# Shaping a nanobody against a nuclear pore complex subunit

The target is a nuclear pore complex subunit from Cytophagales, or possibly one domain of it.

Target sequence: MEKFFIEPTRVTPLVNFDPEEGILEVKGRSSPENSILFYQKIIDSLDEFAESGGDEFTANFSFEYFNTSSSKCLFDVFKKLSKINDEGKELTINWFYEEDDEDMMEAGEDYADLLDLDFNFREIEEFD

Starting nanobody: DVQLQASGGGSVQAGGSLRLSCVASQNLESLAAMGWYRQVPGSQRERVALILEDRTALAGSVEGRFTISRDNAKNSIYLQMNNLKPEDSAVYYCRALASGYYWGQGTQVTVSS

Here is the predicted structure of the unmutated complex.
Amino acid sequence: MEKFFIEPTRVTPLVNFDPEEGILEVKGRSSPENSILFYQKIIDSLDEFAESGGDEFTANFSFEYFNTSSSKCLFDVFKKLSKINDEGKELTINWFYEEDDEDMMEAGEDYADLLDLDFNFREIEEFD
Amino acid sequence: DVQLQASGGGSVQAGGSLRLSCVASQNLESLAAMGWYRQVPGSQRERVALILEDRTALAGSVEGRFTISRDNAKNSIYLQMNNLKPEDSAVYYCRALASGYYWGQGTQVTVSS
């Protein structure tokens, strides 16, 4: 498992994956032209972490926006997080959302319910 | 982005049934979770039912009475509502799971006692 960092763009989020620390961070806007291609490395890395990583994992999501194609890829990301949880690792998921962003809050709740995962919902005033 | 059109609302007496339909403008298999929400004017919207692949989630207030399903060949999801109660009266909306999603038009369900 390799640590990797993806710089954010106007249409793709920042991604920080650190398997030694057991951390995934995804931050920003997600409307890539090819969502499957963009998210594939995250999905493969989480799959590998579930099989051979440490006993704890923390995933932080700070989306300003994501489109429907990203939403489908995010479901696959959360399925891999569910696999980490099912294998007895301690999983922490933090879902950050801006004050007044009802749609983002609800999106997090929808993922949590569909996958039977516990999210920590973190309200913030404004993303930087 | 995706366009969604909800229909099938109407007026019914308590204990009755209705079936709502939602047609998507693109292939349902390419979409994330789909769902039904409802809102009474002046209140926060309530999540009613979600479907993704073979998984579903229902609000506790409708469990045992409502069923969500999908038909990929027709690019549609459905909400079967049985044993309707006056408190089920609301505008019902369908949506695909995404941030910033446009809610579009809903369909009115009115249940009289």

The site is mostly helical. One stretch of the target presents T68, S71, K72, F75 and K79, next to a loop containing Y65, F66 and N67. Another mixes acidic D103, E106, D110 and D113 with the more hydrophobic A107, Y111 and L114. Residues are numbered sequentially along each chain, without an antibody scheme.

Nothing here is measured: all structures and binding effects are computational predictions. Each round alters the best design so far and is compared with it, and changes carry forward only where stated.

## Round 1: S99G

With S99G in CDR3, predicted binding is essentially unchanged. Glycine gives up serine's side-chain hydrogen bond to the backbone of target F66 and its packing against target F66 and M104, but keeps the bond between the backbones. The serine side chain appears dispensable.

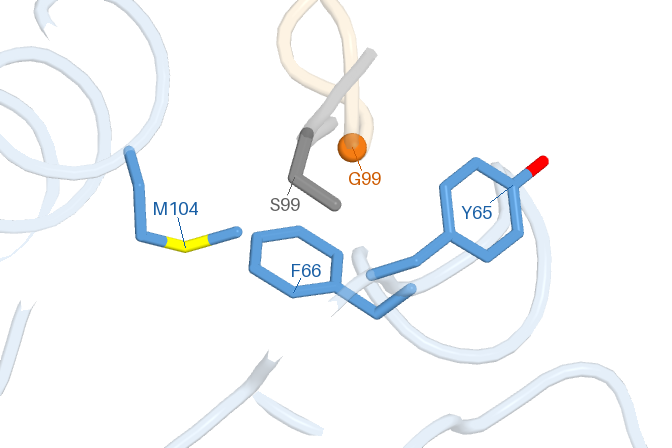
S99G near target Y65, F66 and M104, with the old side chain gray, the new one orange and target residues blue. Only one of the repeated predictions is pictured each time, with dashes for its possible hydrogen bonds; the text counts only contacts that most of the models share.

## Round 2: L52F

L52F in CDR2 leaves predicted affinity about level. Leucine rests against target F75, and the larger phenylalanine also reaches K72. Elsewhere, binder D1 loses its hydrogen bond to target T68. The added aromatic surface brings no evident net benefit.

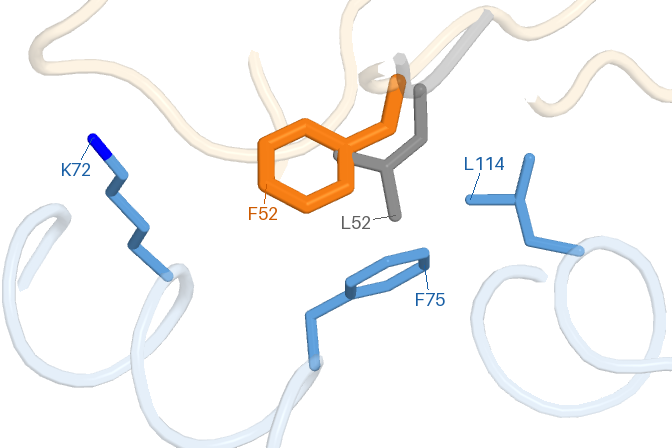
L52F beside target K72, F75 and L114.

## Round 3: E29D

Computed binding holds steady with E29D in CDR1. Either residue bonds to target K72 through its own backbone, which may explain why a shorter side chain is tolerated. The salt bridge from binder E53 to target K79 disappears without apparent cost.

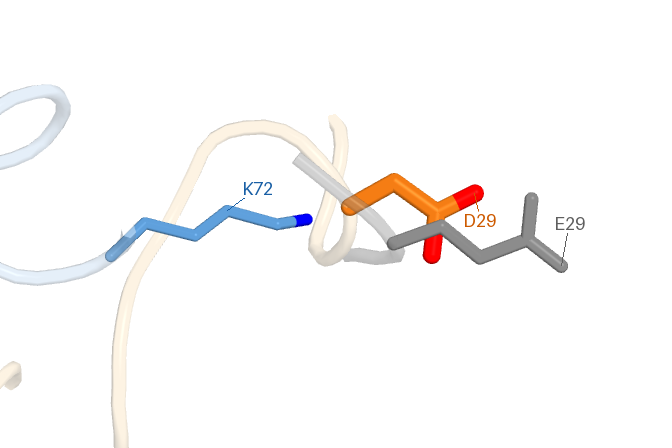
E29D next to target K72.

## Round 4: G100Y

G100Y in CDR3 has little effect on predicted affinity. Glycine only grazes target D103, whereas tyrosine lies against target Y65. Binder A98 meanwhile loses contact with target N67, so the design may simply trade one loop contact for another.

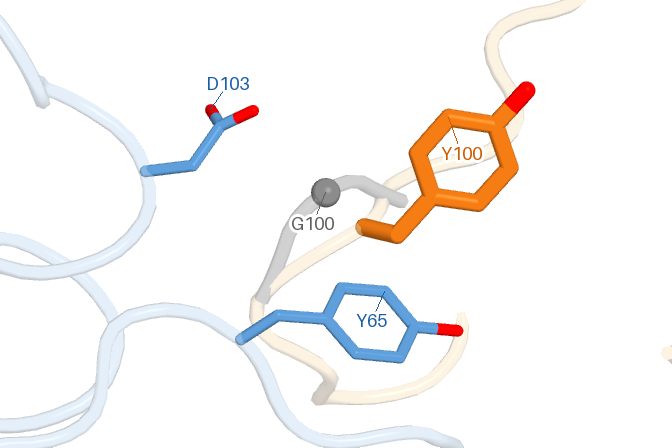
G100Y with target Y65 and D103.

## Round 5: Y101H

Y101H in CDR3 performs much like the starting design in silico. Tyrosine hardly meets target D103 in this pose, while histidine sits against it and forms a hydrogen bond. Such bonds compete with water, which could explain the lack of gain.

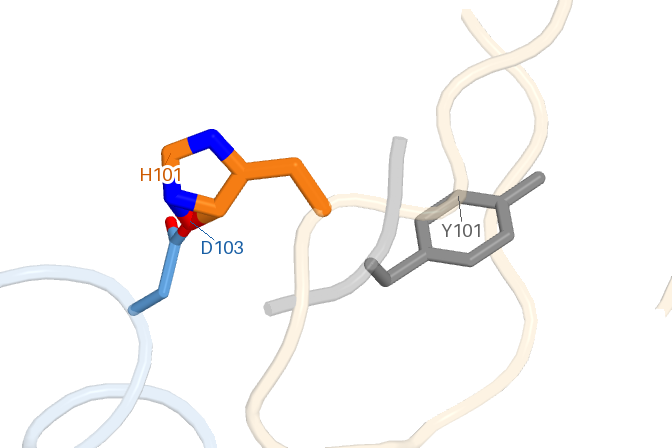
Y101H beside target D103.

## Round 6: L50F and L97N

Predicted affinity falls when L50F in CDR2 is combined with L97N in CDR3. Beforehand, binder L50 contacts target D110 and L114, while binder L97 covers target A107, D110 and Y111 and bonds through its backbone to target S71.

The variant cannot be placed reliably, so its contacts are unknown. Phenylalanine might crowd the interface, or polar asparagine might suit the nonpolar surface poorly, but neither change is isolated.

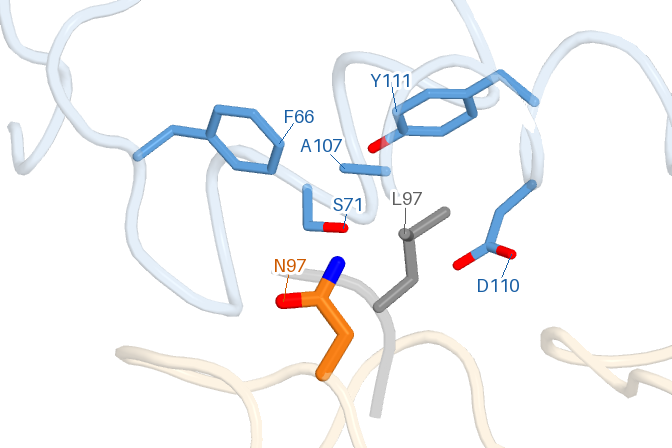
L97N with target F66, S71, A107, D110 and Y111.

## Round 7: S30E

S30E in CDR1 makes no appreciable difference to predicted binding. Serine brushes target K72, and glutamate only skims T68 and K72. No salt bridge forms: an opposite charge nearby does not guarantee a pairing.

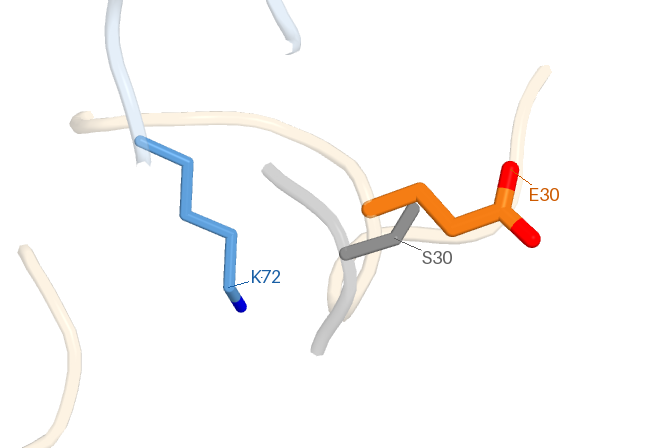
S30E near target K72.

## Round 8: R55I

After R55I in CDR2, computed binding is about the same. Arginine's hydrogen bond to the backbone of target L114 gives way to hydrophobic contact with that residue, and binder E53 loses its salt bridge to target K79. These effects may offset each other. The starting nanobody remains the best design so far.

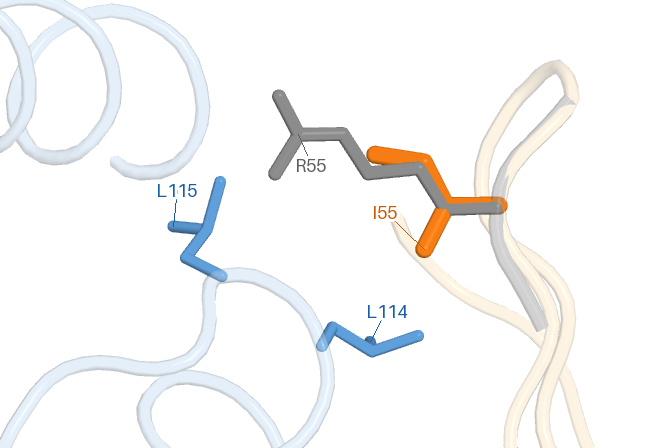
R55I beside target L114 and L115.

## Round 9: L52M and S99G

Together, L52M in CDR2 and S99G in CDR3 are expected to enhance affinity greatly, and both are kept. Where leucine meets target F75, flexible methionine spans K72, F75 and L114. Binder position 99 leaves target F66 and M104 and makes a backbone hydrogen bond to target T68.

Other contacts rearrange. Binder D54 pairs with target K79, binder A57 meets target D113, and binder Y101 bonds to the backbone of target A107. Binder D1 and Y37 lose hydrogen bonds, and binder A32 draws away from target S71.

S99G alone is neutral in round 1, so the gain appears to need methionine. Since L52M is not tried alone, it may also depend on the glycine.

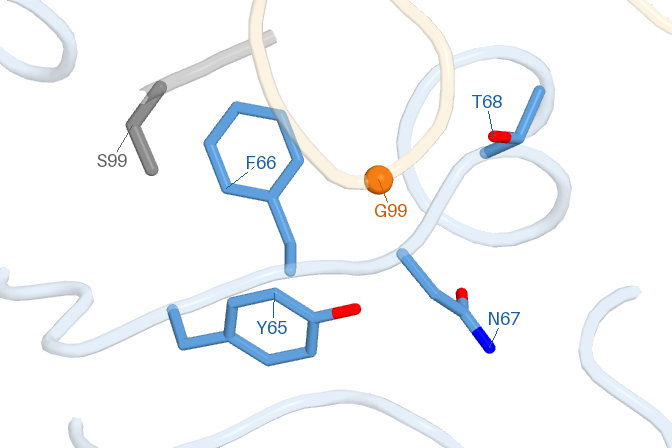
S99G near target Y65, F66, N67 and T68, with the old binder laid onto the new pose.

## Round 10: M52I and E53Y

Computed binding goes down sharply with M52I and E53Y, both in CDR2. Isoleucine retains target F75 and L114 but loses K72. Tyrosine lies against target K72 and F75, removing glutamate's unfavorable closeness to target D76 but also its salt bridge to K79.

Binder D54 loses its own bridge to that lysine, and binder R55 and A57 lose packing contacts. Leaving target K79 unpaired and shortening the reach of binder position 52 are both plausible causes that this round cannot separate.

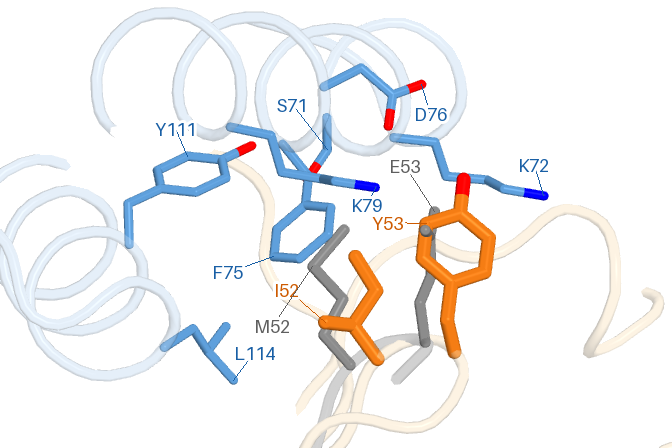
M52I and E53Y among target S71, K72, F75, D76, K79, Y111 and L114.

## Round 11: R55T

Predicted binding is improved by R55T in CDR2, which joins the best design so far. Arginine and threonine both contact target F75 and L114, and the bridge from binder D54 to target K79 is lost, so the contacts do not explain the gain. A short side chain may cost less to immobilize. Isoleucine gives no such benefit in round 8, though it is less polar and sits in a different background.

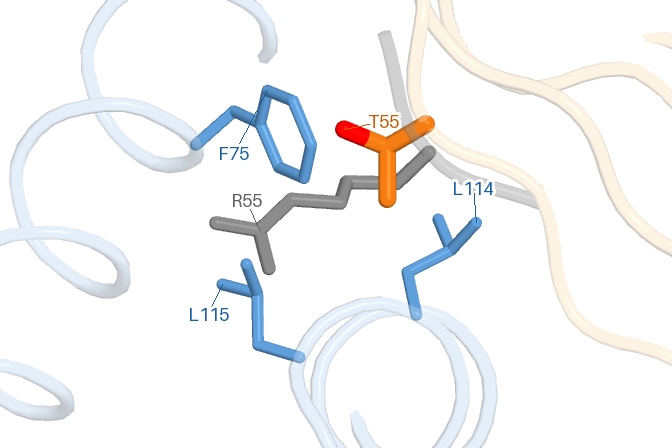
R55T with target F75, L114 and L115.

## Round 12: A32T

A32T in CDR1 underperforms in silico. Alanine lightly brushes target T68 and S71, whereas threonine presses against T68, S71 and K72 and hydrogen bonds to S71. These added contacts do not account for the loss, but a branched side chain may be hard to accommodate here.

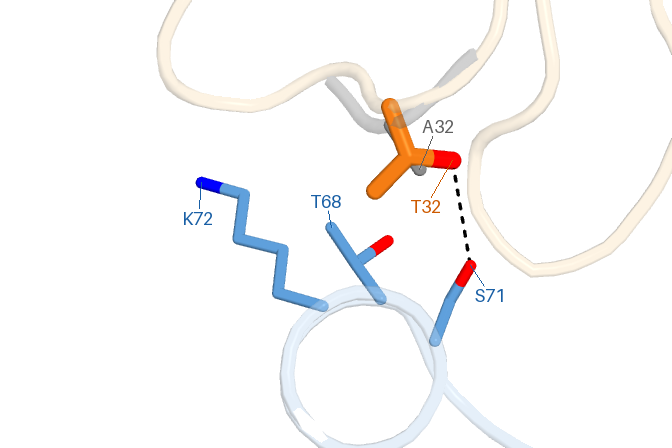
A32T beside target T68, S71 and K72.

## Round 13: A32P

At the same position, A32P is expected to reduce affinity severely. Proline settles against target T68, while binder G99 loses its hydrogen bond to that residue and binder T55 leaves target F75. New salt bridges from binder R45 to target D103 and E106 do not compensate. Both replacements add bulk and restrict the backbone, suggesting that alanine suits this position because it is small and unbranched.

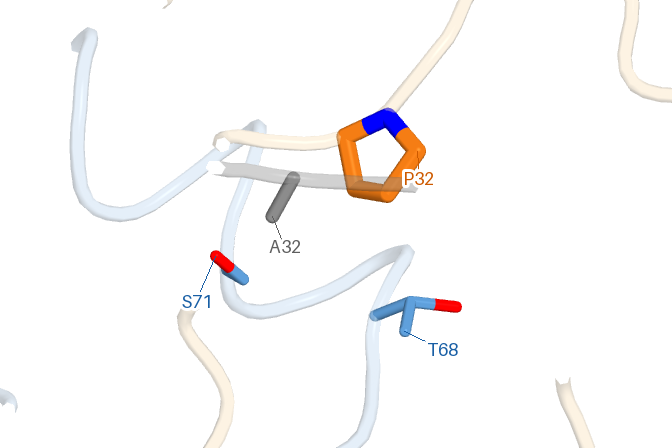
A32P next to target T68 and S71.

## Round 14: Y101R

Predicted affinity falls steeply with Y101R in CDR3. By now tyrosine lies along target D103, E106 and A107, hydrogen bonding to D110 and the backbone of A107. Arginine finds no stable contact despite the acidic surroundings. The pose shifts, and binder E53, T55 and A57 lose packing around target F75 and L114.

The ring and hydroxyl probably anchor this arrangement. Histidine is tolerated in round 5, but there the tyrosine is scarcely engaged.

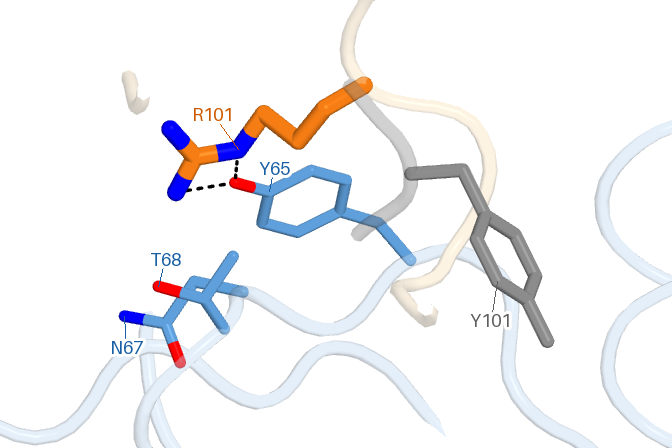
Y101R with target Y65, N67 and T68, the old binder being laid onto the new pose.

## Round 15: A33I

Computed binding goes up with A33I in CDR1, and the change is kept. Alanine scarcely reaches target D110 and L114, while isoleucine nestles against both and Y111, probably filling spare space with nonpolar surface. Binder Y101 gains a backbone hydrogen bond to target D103, although binder M52 loses target L114 and binder G99 loses its bond to target T68.

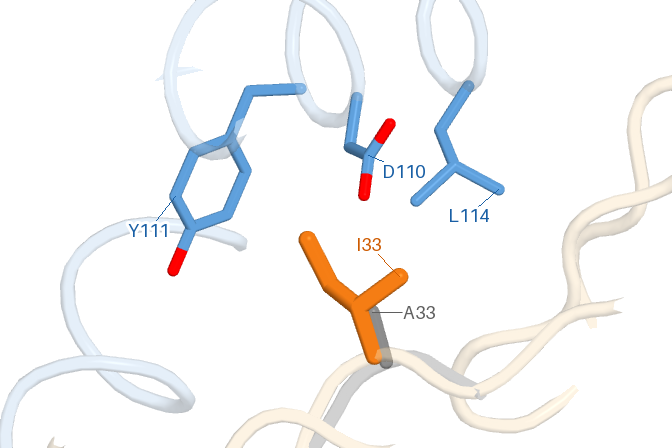
A33I among target D110, Y111 and L114.

## The final design

The overall best design carries A33I, L52M, R55T and S99G. It far outperforms the start in silico, and its interface is predicted with confidence.

Final sequence: DVQLQASGGGSVQAGGSLRLSCVASQNLESLAIMGWYRQVPGSQRERVALIMEDTTALAGSVEGRFTISRDNAKNSIYLQMNNLKPEDSAVYYCRALAGGYYWGQGTQVTVSS

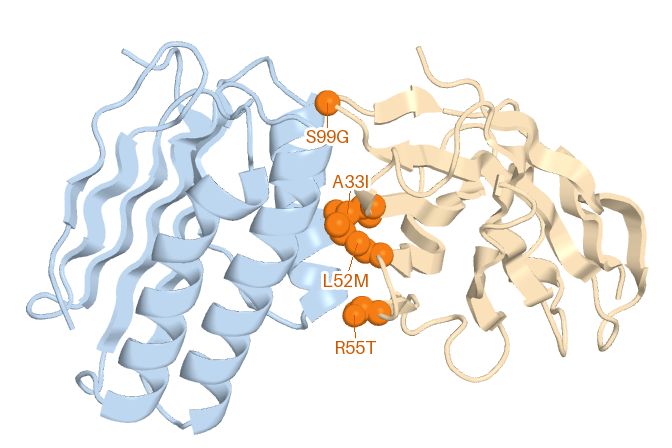
The final complex, with the target pale blue, the binder pale orange and side chains that differ from the start as orange spheres.

## What this target wants from a binder

The predictions favor nonpolar coverage around target F75, Y111 and L114. The binder supplies this with aliphatic I33 and L50, flexible M52, and compact T55 and A57. The methionine is supported only in combination with glycine at binder position 99.

Along the acidic stretch, they favor tyrosine at binder position 101, which offers both packing and hydrogen bonds. Binder R47 bridges to target E109, D110 and D113, binder R95 bridges to target E106 and D110, and binder Y37 bonds to target D110, though these binder positions are never varied. Across the site, acidic binder E53 pairs with target K79, and the backbone of binder E29 holds target K72.

In the binder, the predictions argue against threonine or proline at 32, arginine at 101, and the pairs L50F with L97N and M52I with E53Y. They favor side chains that fit the current pose, since extra contacts or complementary charge alone do not reliably raise predicted affinity.